# Shaping a minibinder for a peptidase MA-like domain

How can a small protein cover exposed hydrocarbon while accommodating the charges around it? That is the problem posed by this largely helical site on a peptidase MA-like domain-containing protein from an Acidobacteriota bacterium, where leucine, valine and phenylalanine lie beside glutamate, lysine and arginine. All structures and binding outcomes here are computed rather than measured.

Target sequence: MPISGVQTVTPELARVLKHELAHAFVTQITGGRCPQWLNEGVAQYVEPRSLASHGRRLVATFHSQQQIPYNVLESGFLNLSPAQAMLAYDESLAAVNYISETYGSGDVQRILERVGSGSSLEAALRQTIHAGYGDLEQEVARYLAAKYGN

Starting binder, 71 residues: MRKLSEEEKRRIERRRFYSPLLRFLFEIDDETFLRAVRKYRRENDDDDDDDIDDNFEDILELLKEEKKKKK

In silico complex, binder last:
Amino acid sequence: MPISGVQTVTPELARVLKHELAHAFVTQITGGRCPQWLNEGVAQYVEPRSLASHGRRLVATFHSQQQIPYNVLESGFLNLSPAQAMLAYDESLAAVNYISETYGSGDVQRILERVGSGSSLEAALRQTIHAGYGDLEQEVARYLAAKYGN
Amino acid sequence: MRKLSEEEKRRIERRRFYSPLLRFLFEIDDETFLRAVRKYRRENDDDDDDDIDDNFEDILELLKEEKKKKK
């Protein structure tokens, strides 16, 4: 949403602006090498976007192993149905929330910097938080259950 | 032991510039961010550009200035 086209700066405009600034910064830090899911996860995190309205469904999805695997999300969101795309955005935000709350936002930045230096995202995750994609999915499942489960 | 290419030097410079800005974005409170955006709008109210990417460097400067005032 452009600033020049709005009569009043609102919290909603601010969230959109933060989202787009995050995309620009992530692209510059990583040289355009960042997989879409991490890029979108960071952009949603800075708004910040809440998962509360989707929380129970996400818990159930991960517990039934119906989540989209993060290695599949690395291929991008291009061929996902609208429902799958919504899930992909939620999973992306859930991972960034998990990493930020457990390890700190500084480790999110270190992951991005390693991707920019040439590491695959999974290698950057292993080097920074000691978790490949399989481990990440299990940790995100536990994180979501603790936060949004009964 | 190879010297850094020009492309590697540019990559390092981009990281040094943008990583602190992303850290600001992670840490900035909503009130300070909104104040910076409102200040930017007042100072640039004749800007009809609909694309935020065209103005983002000006916004970055405002964010850096507002963080300094908070200290």

Each variant is made from and compared with the reference, the best design so far.

## Y18A

Q: What happens when Tyr18, in the binder's first helix, becomes alanine?

A: The variant is predicted to bind worse. Alanine still reaches target Phe25, Gln28 and Ile29, but a methyl group probably covers them less fully than a ring does.

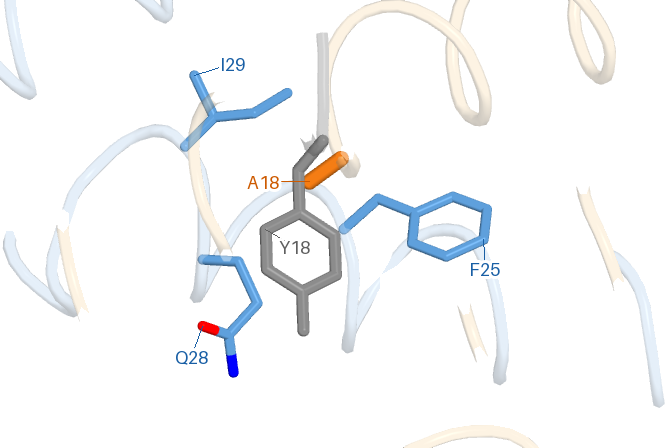
Y18A beside target Phe25, Gln28 and Ile29, with the old side chain gray, the new one orange and target residues blue. These views use one predicted model apiece and draw its polar contacts as dashes; a bond that most other predictions lack is treated as absent in the text.

## S19L

Q: How does leucine fare in place of binder Ser19?

A: Predicted binding is about the same, so serine stays. Its hydrogen bonds to target Gln109 and Glu113 give way to packing against those residues and Ile29, apparently an even trade.

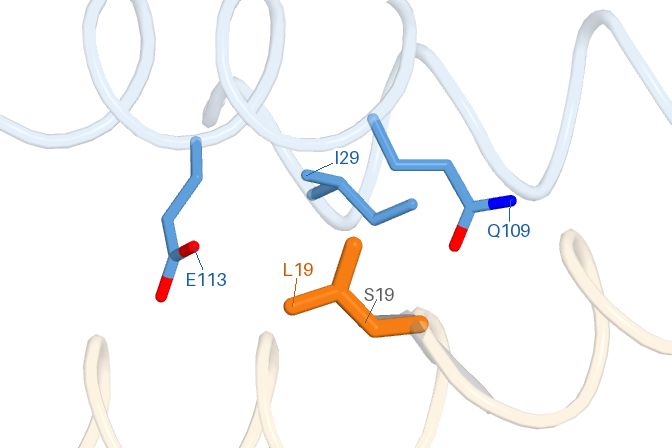
S19L with target Ile29, Gln109 and Glu113.

## L22Q

Q: What follows from replacing Leu22, in the binder's first helix, with glutamine?

A: The modelled interface deteriorates sharply. Leucine lies against target Phe25 and Ile29, where a polar amide would probably be buried without partners. The variant cannot be placed reliably, so its own contacts are unknown.

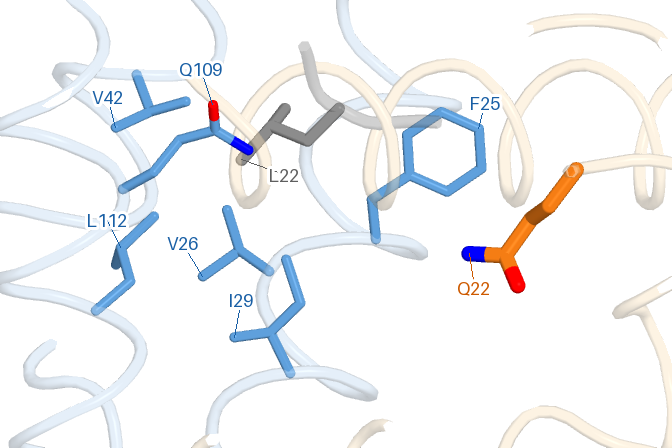
L22Q laid onto the earlier design's pose, near target Phe25, Ile29 and Val42.

## D30L

Q: What does leucine do in place of Asp30, in the binder's second helix?

A: The modelled interface improves, and this variant becomes the reference. Aspartate's salt bridge with target Lys18 is replaced by packing against target Ala14 and Arg15, while binder Leu34 gains contact with target Pro11. An exposed ion pair competes with water, so burying nonpolar surface may be worth more here.

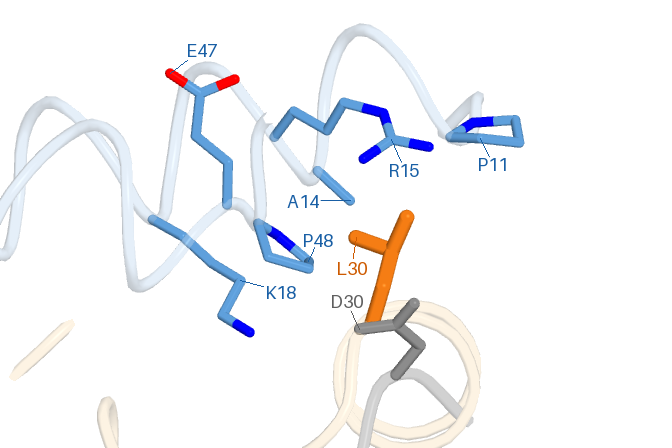
D30L with target Pro11, Ala14, Arg15 and Lys18.

## L21Y, L34M, I59F and L60M

Q: How do these mutations in the binder's first, second and fourth helices fare together?

A: The combination is predicted to bind better and is carried forward. Tyr21 keeps leucine's contact with target Phe25. Met34 adds target Thr10 to the existing Val9, Pro11 and Ala14. Phe59 settles against target Leu21, which isoleucine only grazed, and Met60 brushes target Phe25, where leucine had no consistent contact. Fuller coverage may explain the gain, but no single mutation can be credited.

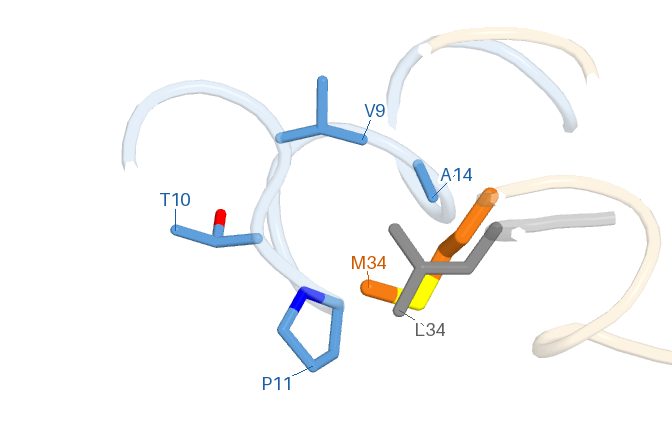
L34M with target Val9, Thr10, Pro11 and Ala14.

## Y21F, V37I, R38I and R41H

Q: What comes of this mutation in the binder's first helix plus three in its second?

A: Binding is predicted to be worse, and the set is dropped. Phe21 still meets target Phe25, and Ile37 adds target Ala14 to Val9 and Leu17. Ile38 stays against target Val9 but loses arginine's hydrogen bond to that backbone. His41 bonds to the backbone of target Val6, giving up arginine's bond to Thr8 and contact with Val9. Weaker anchoring to this target loop is plausible, though the cause is not isolated.

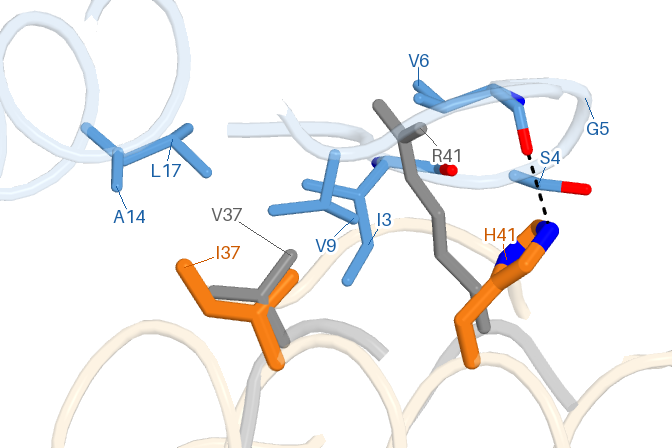
R41H and V37I with target Val6, Val9, Ala14 and Leu17.

## D53M

Q: What is the effect of exchanging Asp53, in the binder's third helix, for methionine?

A: This variant is predicted to bind better and takes over as the reference. Aspartate only skims target Glu20 and Leu21, whereas methionine rests against both, and binder Asp49 now reaches target Leu17. The mutation probably helps by covering hydrocarbon and removing a negative charge near Glu20.

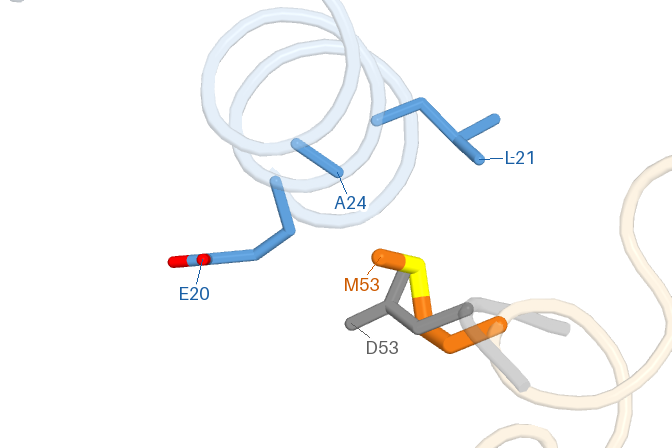
D53M with target Glu20, Leu21 and Ala24.

## R14K

Q: How does lysine compare with Arg14 in the binder's first helix?

A: The modelled interface is essentially no better or worse, so Arg14 remains. Arginine lies along target Gln28 and hydrogen-bonds to its backbone. Lysine also bonds to Gln28, which may be enough.

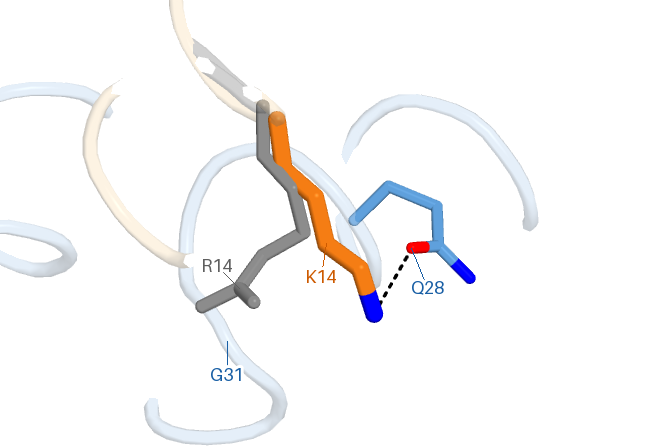
R14K with target Gln28 and Gly31.

## R41K

Q: What happens when Arg41, in the binder's second helix, becomes lysine?

A: Predicted binding holds level, and the reference stands. Both side chains lean on target Val9, suggesting that either hydrocarbon stem will serve.

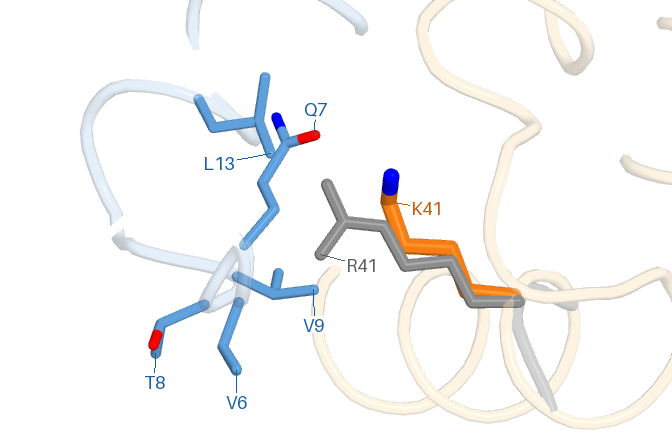
R41K with target Val6, Thr8 and Val9.

## Y18T

Q: How does threonine fare at binder position 18?

A: The modelled interface deteriorates, so tyrosine is retained. Its contacts with target Phe25, Gln28 and Ile29 vanish, and threonine finds no lasting replacement. Binder Arg14 also loses its bond to target Gln28, and binder Arg15 and Ser19 let go of target Glu113. As with alanine, a small side chain seems unable to replace the ring.

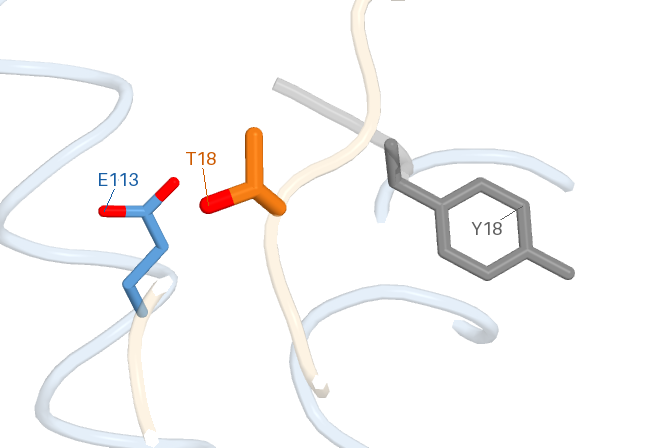
Y18T with target Glu113, the old binder laid onto the new pose.

## S19L in the current reference

Q: What does leucine at binder position 19 do in this updated setting?

A: Again, predicted binding scarcely changes, and Ser19 is kept. Hydrogen bonds to target Gln109 and Glu113 are traded for packing against them and Ile29. This position appears to accept either chemistry.

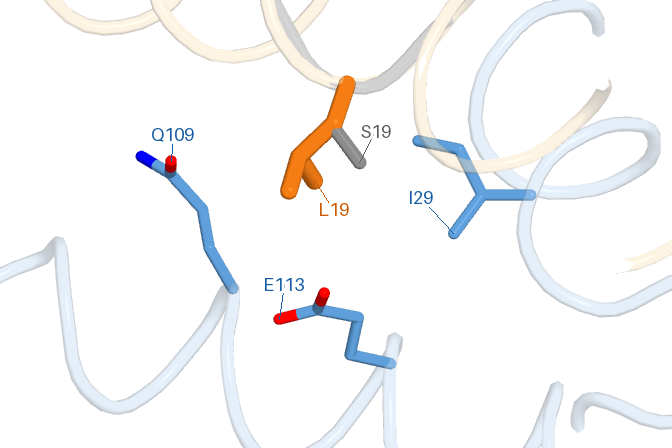
S19L with target Ile29, Gln109 and Glu113.

## Y18R, S19M, Y21N and F26Q

Q: What results from combining these mutations in the binder's first helix?

A: The variant is predicted to bind far worse and is set aside. The binder moves on the target: Arg18 holds none of tyrosine's contacts, Met19 loses serine's hydrogen bonds, and Asn21 only grazes target Phe25 and Gln109. Phe26 spans target Val42, Tyr45, Val46, Ser105, Val108 and Gln109, but glutamine keeps just Tyr45 and Val46. Replacing the aromatic rings with polar groups probably undermines the hydrophobic contact surface, though individual effects cannot be separated.

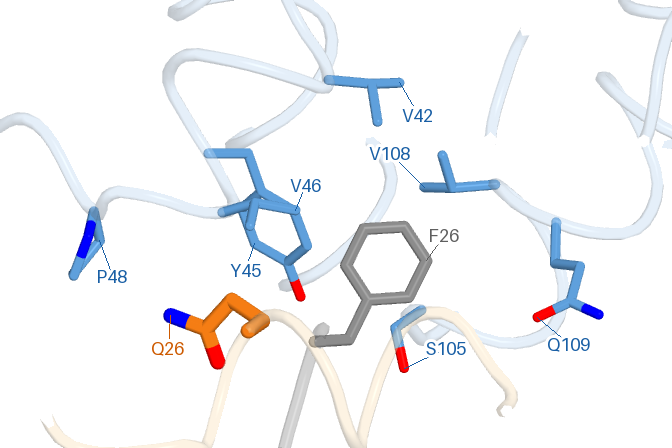
F26Q with target Val42, Tyr45, Val46, Val108 and Gln109.

## R15K

Q: What does swapping binder Arg15 for lysine do?

A: It leaves predicted binding about where it was, so arginine stays. Either residue lies against target Glu113, and both offer a positive charge suited to that acidic neighbor.

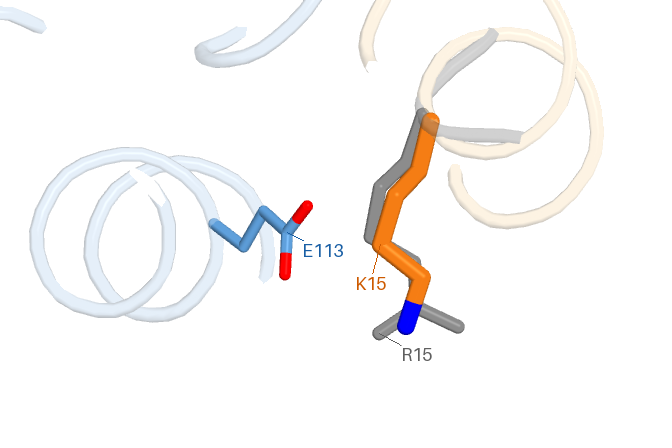
R15K with target Glu113.

## Y21E

Q: What happens with glutamate in place of binder Tyr21?

A: The modelled interface deteriorates greatly, and Tyr21 is kept. Glutamate still touches target Phe25, but binder Tyr18 loses that ring, while binder Arg14 and Arg15 lose their links to target Gln28 and Glu113. A carboxylate is costly to strip of water beside a nonpolar ring, which may unsettle this stretch of helix.

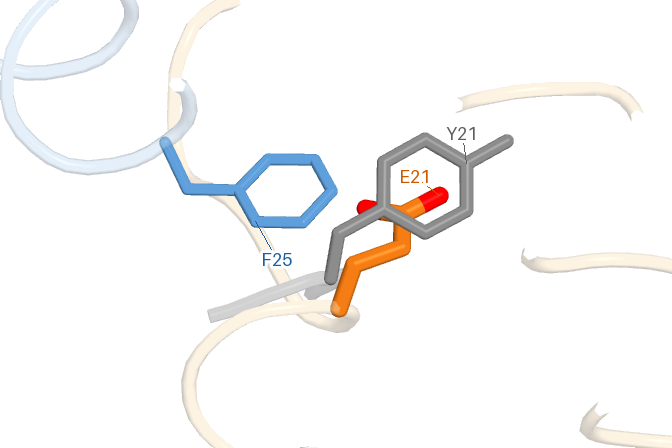
Y21E with target Phe25.

## F56R

Q: How does arginine fare in place of Phe56, in the binder's fourth helix?

A: The variant is predicted to bind about equally well and is not adopted. Arginine keeps the contact with target Phe25 and adds target Leu21 and Ala24. Its long stem may supply the packing while its charged tip stays in water.

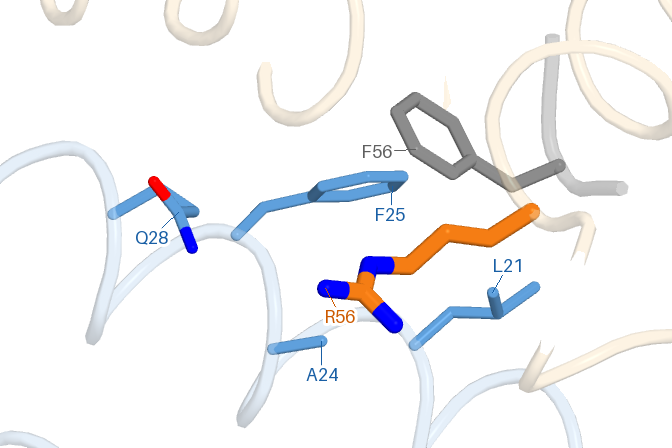
F56R with target Leu21, Ala24, Phe25 and Gln28.

## R10K

Q: What is the result of changing binder Arg10 to lysine?

A: No real change in binding is predicted, and the reference stands. Neither side chain engages the target consistently from this early part of the first helix.

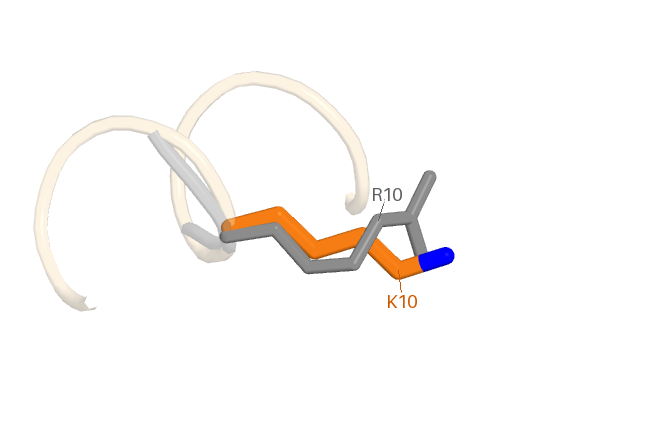
R10K, with no target residue close enough to be drawn.

## E7Q

Q: What follows when binder Glu7 becomes glutamine?

A: The modelled interface is comparable, so glutamate remains. Neither residue makes lasting contact with the target, which probably explains why the charge matters little.

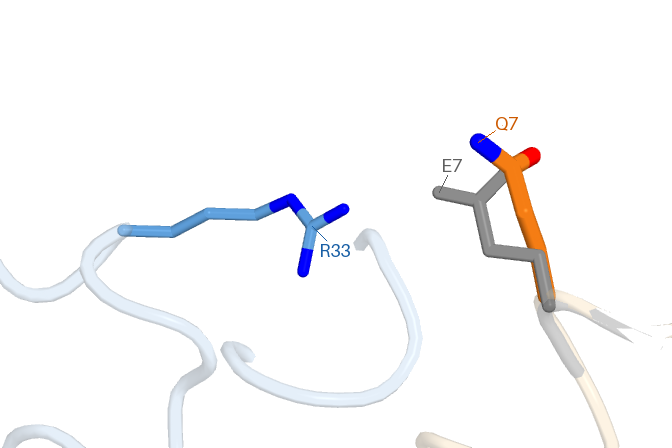
E7Q with target Arg33.

## The resulting design

The best design carries L21Y, D30L, L34M, D53M, I59F and L60M. It is predicted to bind far better than the starting binder, and its interface is modelled with confidence.

Final sequence: MRKLSEEEKRRIERRRFYSPYLRFLFEIDLETFMRAVRKYRRENDDDDDDDIMDNFEDFMELLKEEKKKKK

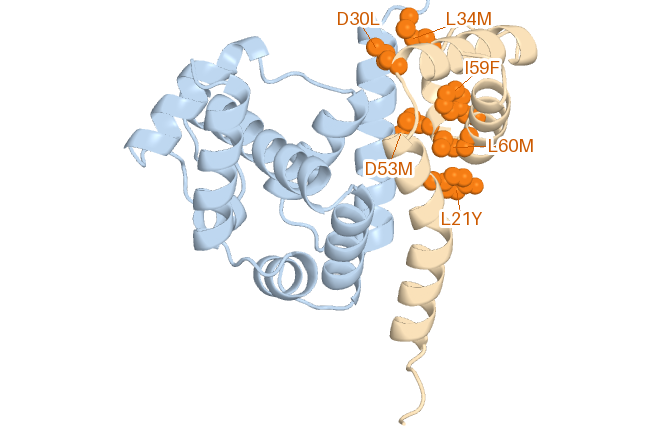
The final complex, with the target pale blue, the binder pale orange and side chains that differ from the start as orange spheres.

## What this target wants from a binder

The predictions favor broad hydrophobic coverage. Around target Phe25 and Ile29, that means a large ring at binder position 18, an uncharged, largely nonpolar residue such as tyrosine at 21, and leucine at 22. Binder Phe26 fills the neighboring patch around target Val42, Tyr45 and Val46, though it is never changed alone. Binder Leu25 and Phe33 also cover nonpolar surface but are untested.

Further along the site, the models prefer nonpolar side chains to aspartate at binder position 30, against target Ala14 and Arg15, and at 53, against target Glu20 and Leu21. Binder Met34, Phe59 and Met60 are supported only as a group with Tyr21.

There is predicted latitude for lysine at binder positions 10, 14, 15 and 41, glutamine at 7, leucine at 19 and arginine at 56. The changes to avoid, by these predictions, are a small side chain at 18, a negative charge at 21 and a polar amide at 22.